Design review: a minibinder for a Halobacillus YgjP-like protein

The target is a YgjP-like metallopeptidase domain-containing protein from an unclassified Halobacillus, and the sequence shown may be just one domain of it. The site combines a loop and adjoining strand with a helical face rich in lysines and aromatic residues. All structures here are computed, and every change in binding is a prediction rather than a measurement.

Target sequence: MANLQIGLEEIPYQLTRSEDYPFLKIYLDDLNGIYVSAPVRKTQQEIEGFLMKKKQWIDQKWKKLHNDLYKQTSPEEKTIMYLGRNYKVISYATEEPAASLLFNKGKFIFTYPSHYSTKDQETAFLQQEENWLKNRAEQKLKELTAISCEDNYRLGYKDKAAIYLNWRLIKRNKNQIQTIIDDLRNEKMY

Starting binder, 84 residues: MSKKKRKKKEMEKVLEEFREDIEKIPDPRKAEILRMFLKVLKRELENDNLEGVVEDSEFFLDNNPEFEDIVKKLLKKLEKIANQ

The two are predicted to dock like this:
Amino acid sequence: MANLQIGLEEIPYQLTRSEDYPFLKIYLDDLNGIYVSAPVRKTQQEIEGFLMKKKQWIDQKWKKLHNDLYKQTSPEEKTIMYLGRNYKVISYATEEPAASLLFNKGKFIFTYPSHYSTKDQETAFLQQEENWLKNRAEQKLKELTAISCEDNYRLGYKDKAAIYLNWRLIKRNKNQIQTIIDDLRNEKMY
Amino acid sequence: MSKKKRKKKEMEKVLEEFREDIEKIPDPRKAEILRMFLKVLKRELENDNLEGVVEDSEFFLDNNPEFEDIVKKLLKKLEKIANQ
């Protein structure tokens, strides 16, 4: 397992070198993420340069494979995908100094300081949504004996007996999450 | 005949034309590099991975910019078929 560092982002990938590989290729496995096939003559620097050049292609391909994990809602009718269901978000201004997001009675309540511009409201909402989902993923994936992680470009990985899951999987229903856990335990490739 | 099967047949024809173009290249080192590339594309097509034929051509071009003219010509034909 190798890692490409781009700024603060760390991108894991699996590298295979062979005399039989005539040029650098990338394969995105729906489960395990990025695989790089490299000729034996390619240096680590050349491999990393290739990955950086194809970063946008990787991002767009991964989002196409897992559209449900990255789909953004309409600004006019906000929703949050959670455990396979799409929940409505009700928004309103408050006198409180900070934005918040709560899940109550089957809906999300987003509140924001009354002085926020439309742009400030949207920025705050995206941050609150991500924070809420990450926190919930930590709790719910633990109930399924998995560890939530910050990974992008893979759904998870196995490390010894532990299963690590991309936090975005909290958007899928529990049966889908359990299937992914089982596949990672069995070291499946998709 | 399905759309995918028709596209596969069209891509096979384009790859055969490409093979013929490779054999006209006087530099044997360049020709061999392109034959290896063609072998990769044929394998993808045998596995019904039509998207992979286009993707591998883009990867090859990224790795081997000295072949830009011949590979871009090939890629245009493949993309046209893929987008039908």

In the starting model, the binder's second helix lies against target Pro22, Phe23 and Lys25. Its third helix spans target Phe23 to Ile26 and the helical face from Phe50 to Lys61. Each variant is made from the current lead, the best design so far, and compared with it. Mutations are always in the binder.

Variant 1. Predicted binding after Ala31 to Arg is about the same. Neither side chain makes steady contact with the target from this spot in the second helix, so the added charge appears to have no partner. The starting design remains the lead.

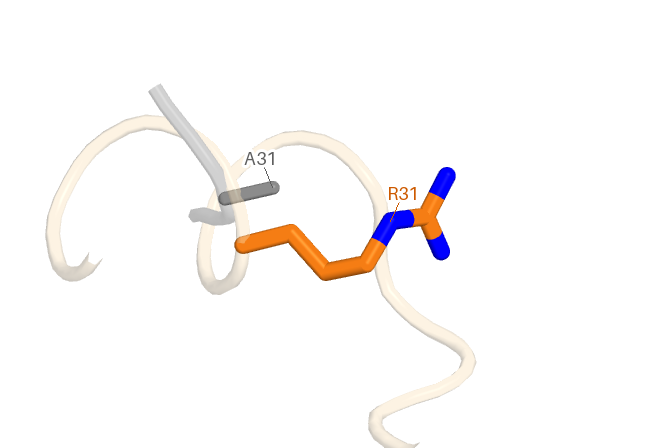
Ala31 to Arg, with the old side chain gray and the new one orange; target residues, blue in close-ups, are too distant to appear here. Dashes in these pictures mark polar contacts in a single prediction; only those that persist from model to model count as bonds in the text.

Variant 2. With Glu44 to Lys and Glu51 to Gln, the binder is predicted to underperform the current lead by a wide margin. In the lead, Glu44 on the second helix forms a salt bridge with target Lys25, and Glu51 on the third forms one with target Lys61. The variant yields no reliable bound structure. Reversing one charge and neutralizing the other plausibly costs both pairings, but their shares cannot be separated. Neither mutation is kept.

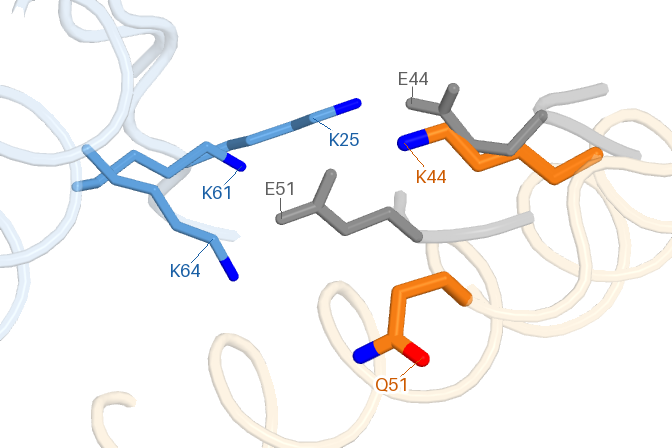
Glu44 to Lys and Glu51 to Gln, with target Lys25, Lys61 and Lys64.

Variant 3. The Glu58 to Pro variant is dropped, as it is predicted to bind worse. Glu58 only grazes target Trp57, and proline makes no steady contact. So small a loss hardly explains the result. More likely, proline, which lacks a backbone amide hydrogen, disturbs the third helix where it runs along the site.

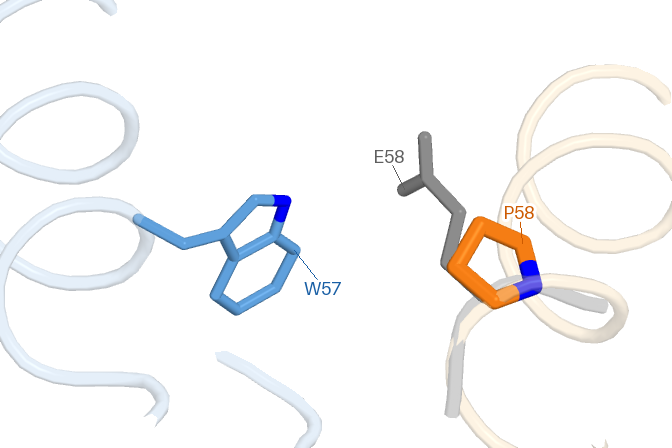
Glu58 to Pro, with target Trp57.

Variant 4. In silico, Met36 to Arg together with Lys42 to Arg should raise affinity. Arg36 rests against target Pro22 as methionine did, while binder position 42, also in the second helix, has no steady contact before or after. These contacts do not explain the gain. Position 36 is the likelier source because it touches the target, but neither mutation is tested alone. Both enter the current lead.

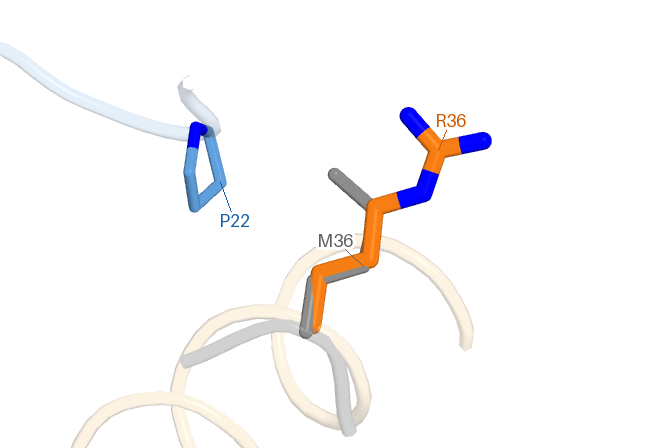
Met36 to Arg, with target Pro22.

Variant 5. Modelled binding after Asp56 to Asn and Asp62 to Glu is weaker. Both sit in the third helix. Asp56 lies against target Phe23 and Lys25 and pairs with the lysine's charge, whereas neutral Asn56 keeps only Phe23. Asp62 contacts target Phe50 and forms salt bridges with Lys53 and Lys54, whereas the longer Glu62 engages only Lys54. Either loss could account for the decline, and both aspartates stay.

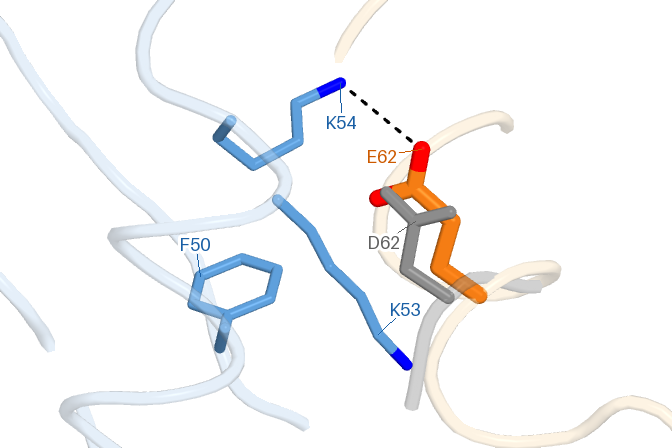
Asp62 to Glu, with target Phe50, Lys53 and Lys54.

Variant 6. The Asn63 to Asp variant is predicted to outperform the current lead. Asn63, in the third helix, touches target Phe23 and Leu24 and hydrogen-bonds to the Leu24 backbone. Aspartate gives up Phe23, keeps the Leu24 interactions and adds a salt bridge to target Lys42. Binder Asp62 also gains a backbone hydrogen bond to target Lys53. The benefit probably comes from placing a negative charge near a lysine with almost no change in shape. Asp63 is carried forward.

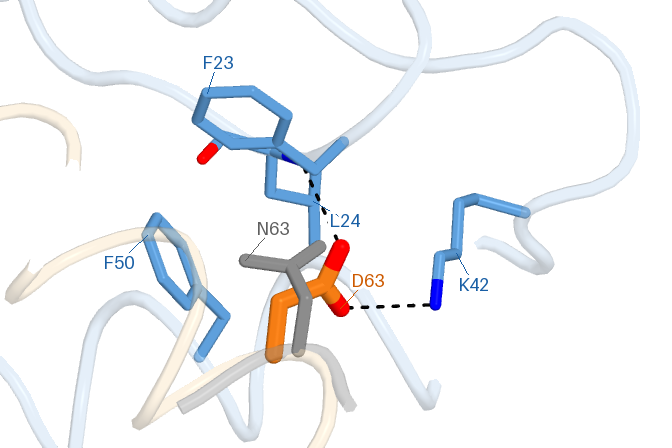
Asn63 to Asp, with target Phe23, Leu24, Lys42 and Phe50.

Variant 7. The variant with Arg36 to His and Glu44 to Lys is set aside for weaker predicted binding. In the current lead, Arg36 also hydrogen-bonds to the backbone of target Glu19, but the shorter histidine keeps only the Pro22 contact. Lys44 replaces a salt bridge to target Lys25 with a like charge close by. Binder Val40 also loses target Pro22, and Asp62 loses target Phe50. Repulsion is a plausible cause, consistent with variant 2, although Lys44 is not isolated in either case.

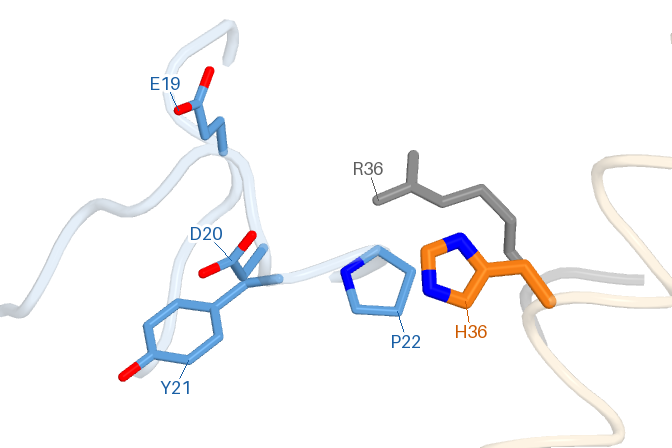
Arg36 to His, with target Glu19, Asp20, Tyr21 and Pro22.

Variant 8. Computationally, Phe59 to Tyr should lower affinity sharply. Phe59, in the third helix, nestles among target Phe23, Lys25, Ile26, Phe50, Lys54 and Trp57, and with tyrosine the model finds no dependable placement for the binder. The only addition is a hydroxyl, which suggests that this pocket of rings and aliphatic chains lacks room or a polar partner for it. Phe59 stays.

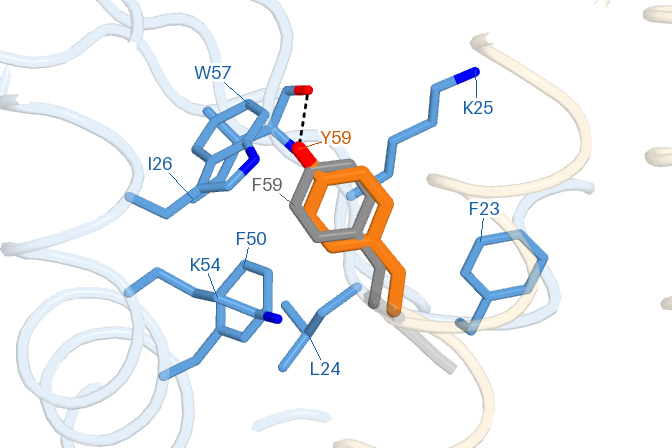
Phe59 to Tyr, with target Phe23, Leu24, Lys25, Ile26, Phe50, Lys54 and Trp57.

Variant 9. Binding after Asp56 to Gln is predicted to be much weaker. Glutamine only brushes target Phe23 and Lys25, where aspartate sits snugly and forms a salt bridge. The bridge from binder Glu44 to the same lysine disappears too. A short acid at position 56 thus seems to help hold Lys25 in place for both partners, and the lead keeps it.

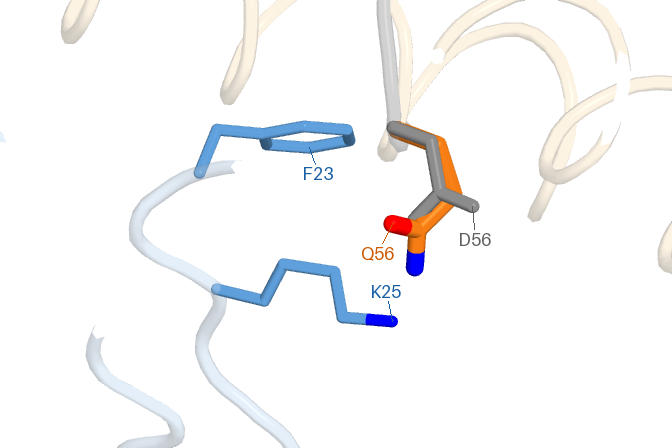
Asp56 to Gln, with target Phe23 and Lys25.

Variant 10. With Glu51 to Lys and Glu55 to Ile, predicted binding falls short of the current lead. Both glutamates reach from the third helix to pair with target Lys61, and Glu55 also leans on target Trp57. Lys51 makes no steady contact, and Ile55 barely reaches Trp57. Leaving Lys61 without an acidic partner is the likely cost, though it cannot be assigned to either mutation alone. Both are discarded.

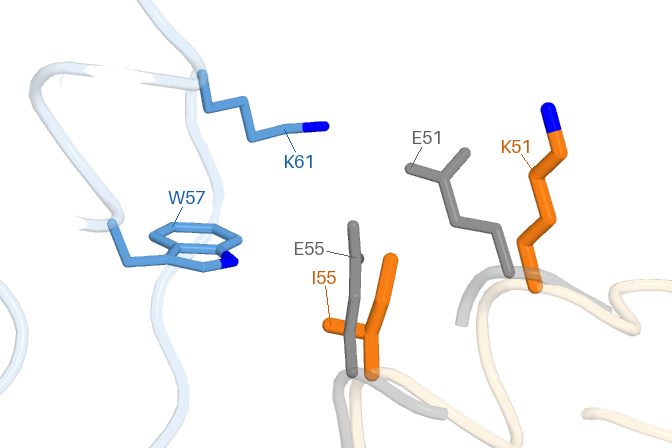
Glu51 to Lys and Glu55 to Ile, with target Trp57 and Lys61.

Variant 11. The Glu55 to Asp variant brings no clear gain or loss in predicted binding. Aspartate preserves the salt bridge to target Lys61 and the contact with Trp57, and adds a hydrogen bond to that tryptophan without evident benefit. Read alongside variant 10, this suggests that charge matters more than length here. The lead retains Glu55.

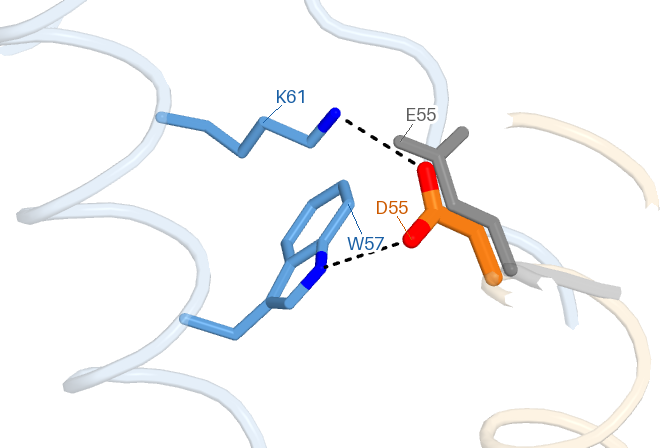
Glu55 to Asp, with target Trp57 and Lys61.

Variant 12. In the model, Asp56 to Ile with Glu58 to Pro should greatly reduce affinity. Isoleucine still sits against target Phe23 and Lys25 but cannot form the salt bridge. Glu58 lightly touches target Lys54 and Trp57, and proline grazes only Lys54. Binder Glu55 loses target Trp57, while Asp62 trades its Phe50 contact and backbone hydrogen bond to Lys53 for a salt bridge with Lys53. A lost charge and a distorted helix may both contribute, and neither mutation is retained.

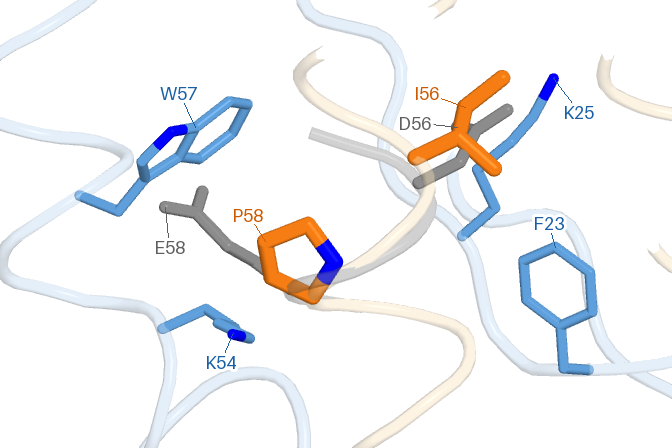
Asp56 to Ile and Glu58 to Pro, with target Phe23, Lys25, Lys54 and Trp57.

Variant 13. Computed binding after Phe60 to Met and Asp63 to Trp is far weaker. In the current lead, Phe60 in the third helix packs against target Phe23, and Asp63 links to the Leu24 backbone and Lys42 of the target. The variant has no trustworthy bound model, so new contacts cannot be read. Losing an aromatic partner for Phe23, putting a bulky ring into a small polar niche, or both could be responsible. The lead is unchanged.

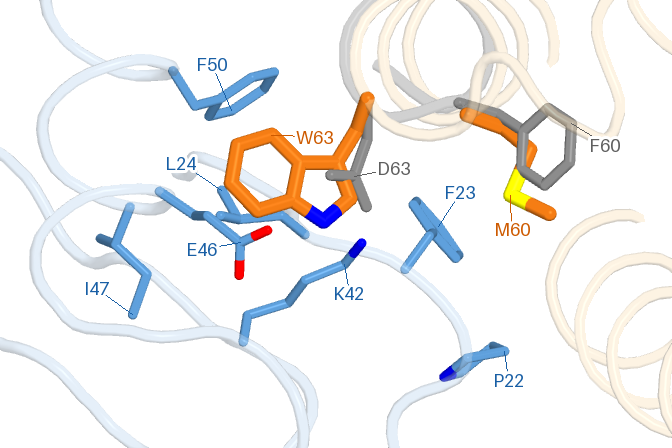
Phe60 to Met and Asp63 to Trp, with target residues including Phe23, Leu24, Lys42 and Phe50.

Variant 14. Ala31 to Arg, now made in the current lead, is predicted to roughly match it. As in variant 1, neither residue makes steady target contact, so the position appears to lie outside the interface. Ala31 stays.

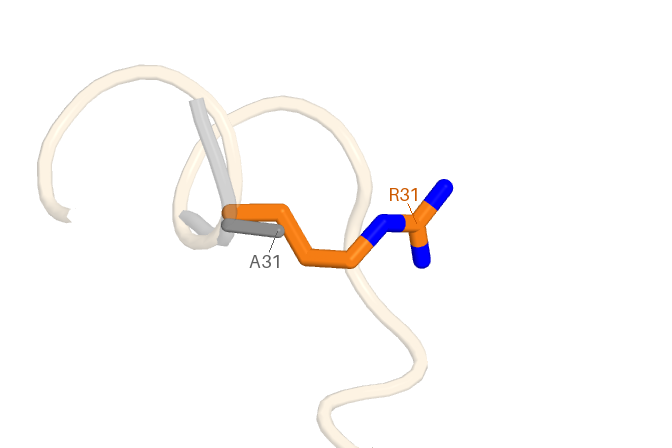
Ala31 to Arg, with no target residue near enough to be drawn.

Variant 15. The Phe59 to Trp variant is passed over, with weaker binding predicted. Tryptophan contacts the same pocket residues as phenylalanine. Binder Asp62 gains a salt bridge to target Lys53, and Asn64 gains a hydrogen bond to the target's Pro22 backbone. However, binder Glu51 and Glu55 both lose target Lys61, and Glu55 loses Trp57. The larger ring seems to shift the third helix at the expense of those pairings. As with tyrosine, a bigger and more polar ring appears to fit less well.

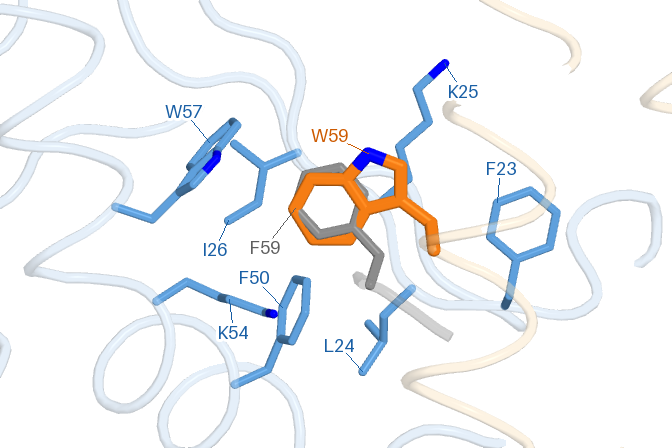
Phe59 to Trp, with target Phe23, Leu24, Lys25, Ile26, Phe50, Lys54 and Trp57.

Variant 16. In silico, Ile33 to Leu should improve affinity. Ile33, in the second helix, has no steady target contact, whereas leucine reaches target Pro22. Binder Asp63 also picks up a contact with target Phe50. Moving the branch point farther from the backbone probably lets the side chain extend the nonpolar cover over the proline. Leu33 is kept.

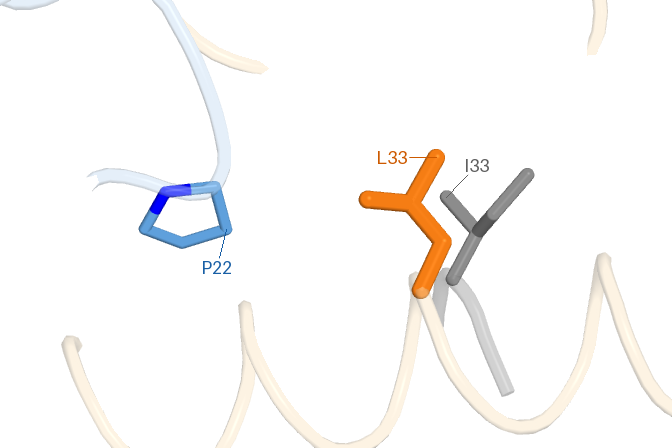
Ile33 to Leu, with target Pro22.

Variant 16 is the best design overall. It carries Ile33 to Leu, Met36 to Arg, Lys42 to Arg and Asn63 to Asp. It is predicted to bind far better than the starting design, and its interface is modelled with confidence.

Final binder: MSKKKRKKKEMEKVLEEFREDIEKIPDPRKAELLRRFLKVLRRELENDNLEGVVEDSEFFLDDNPEFEDIVKKLLKKLEKIANQ

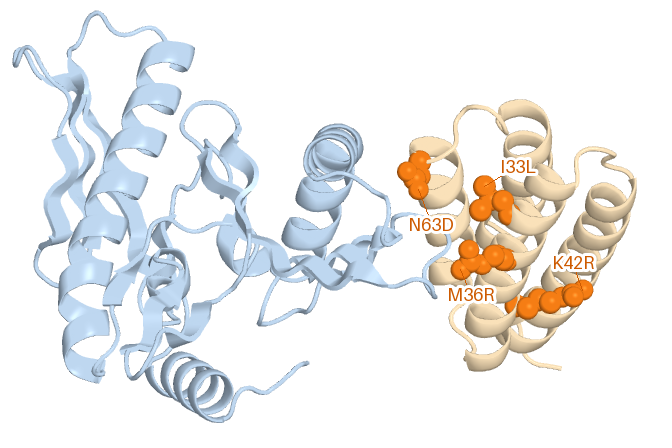
The final complex, with the target pale blue, the binder pale orange and the side chains that differ from the start as orange spheres.

For this target, the predictions favor a nonpolar center bordered by acids. At the center, binder position 59 calls for phenylalanine in the pocket that includes target Phe23, Ile26, Phe50 and Trp57. Binder Leu33, Phe37, Val40 and Phe60 cover the target's Pro22 and Phe23, although positions 37 and 40 are never varied. Binder Arg36 adds packing on target Pro22 and a hydrogen bond to the Glu19 backbone.

Around that center, the models favor acids facing the target's lysines: binder Glu44 and Asp56 for Lys25, Glu51 and either acid at position 55 for Lys61, Asp62 for Lys53 and Lys54, and Asp63 for Lys42. The evidence is most direct at positions 56 and 63, where single mutations isolate the effect. The predictions argue against neutralizing or reversing these charges, enlarging the ring at position 59 or adding a hydroxyl to it, and placing proline at position 58 in the third helix.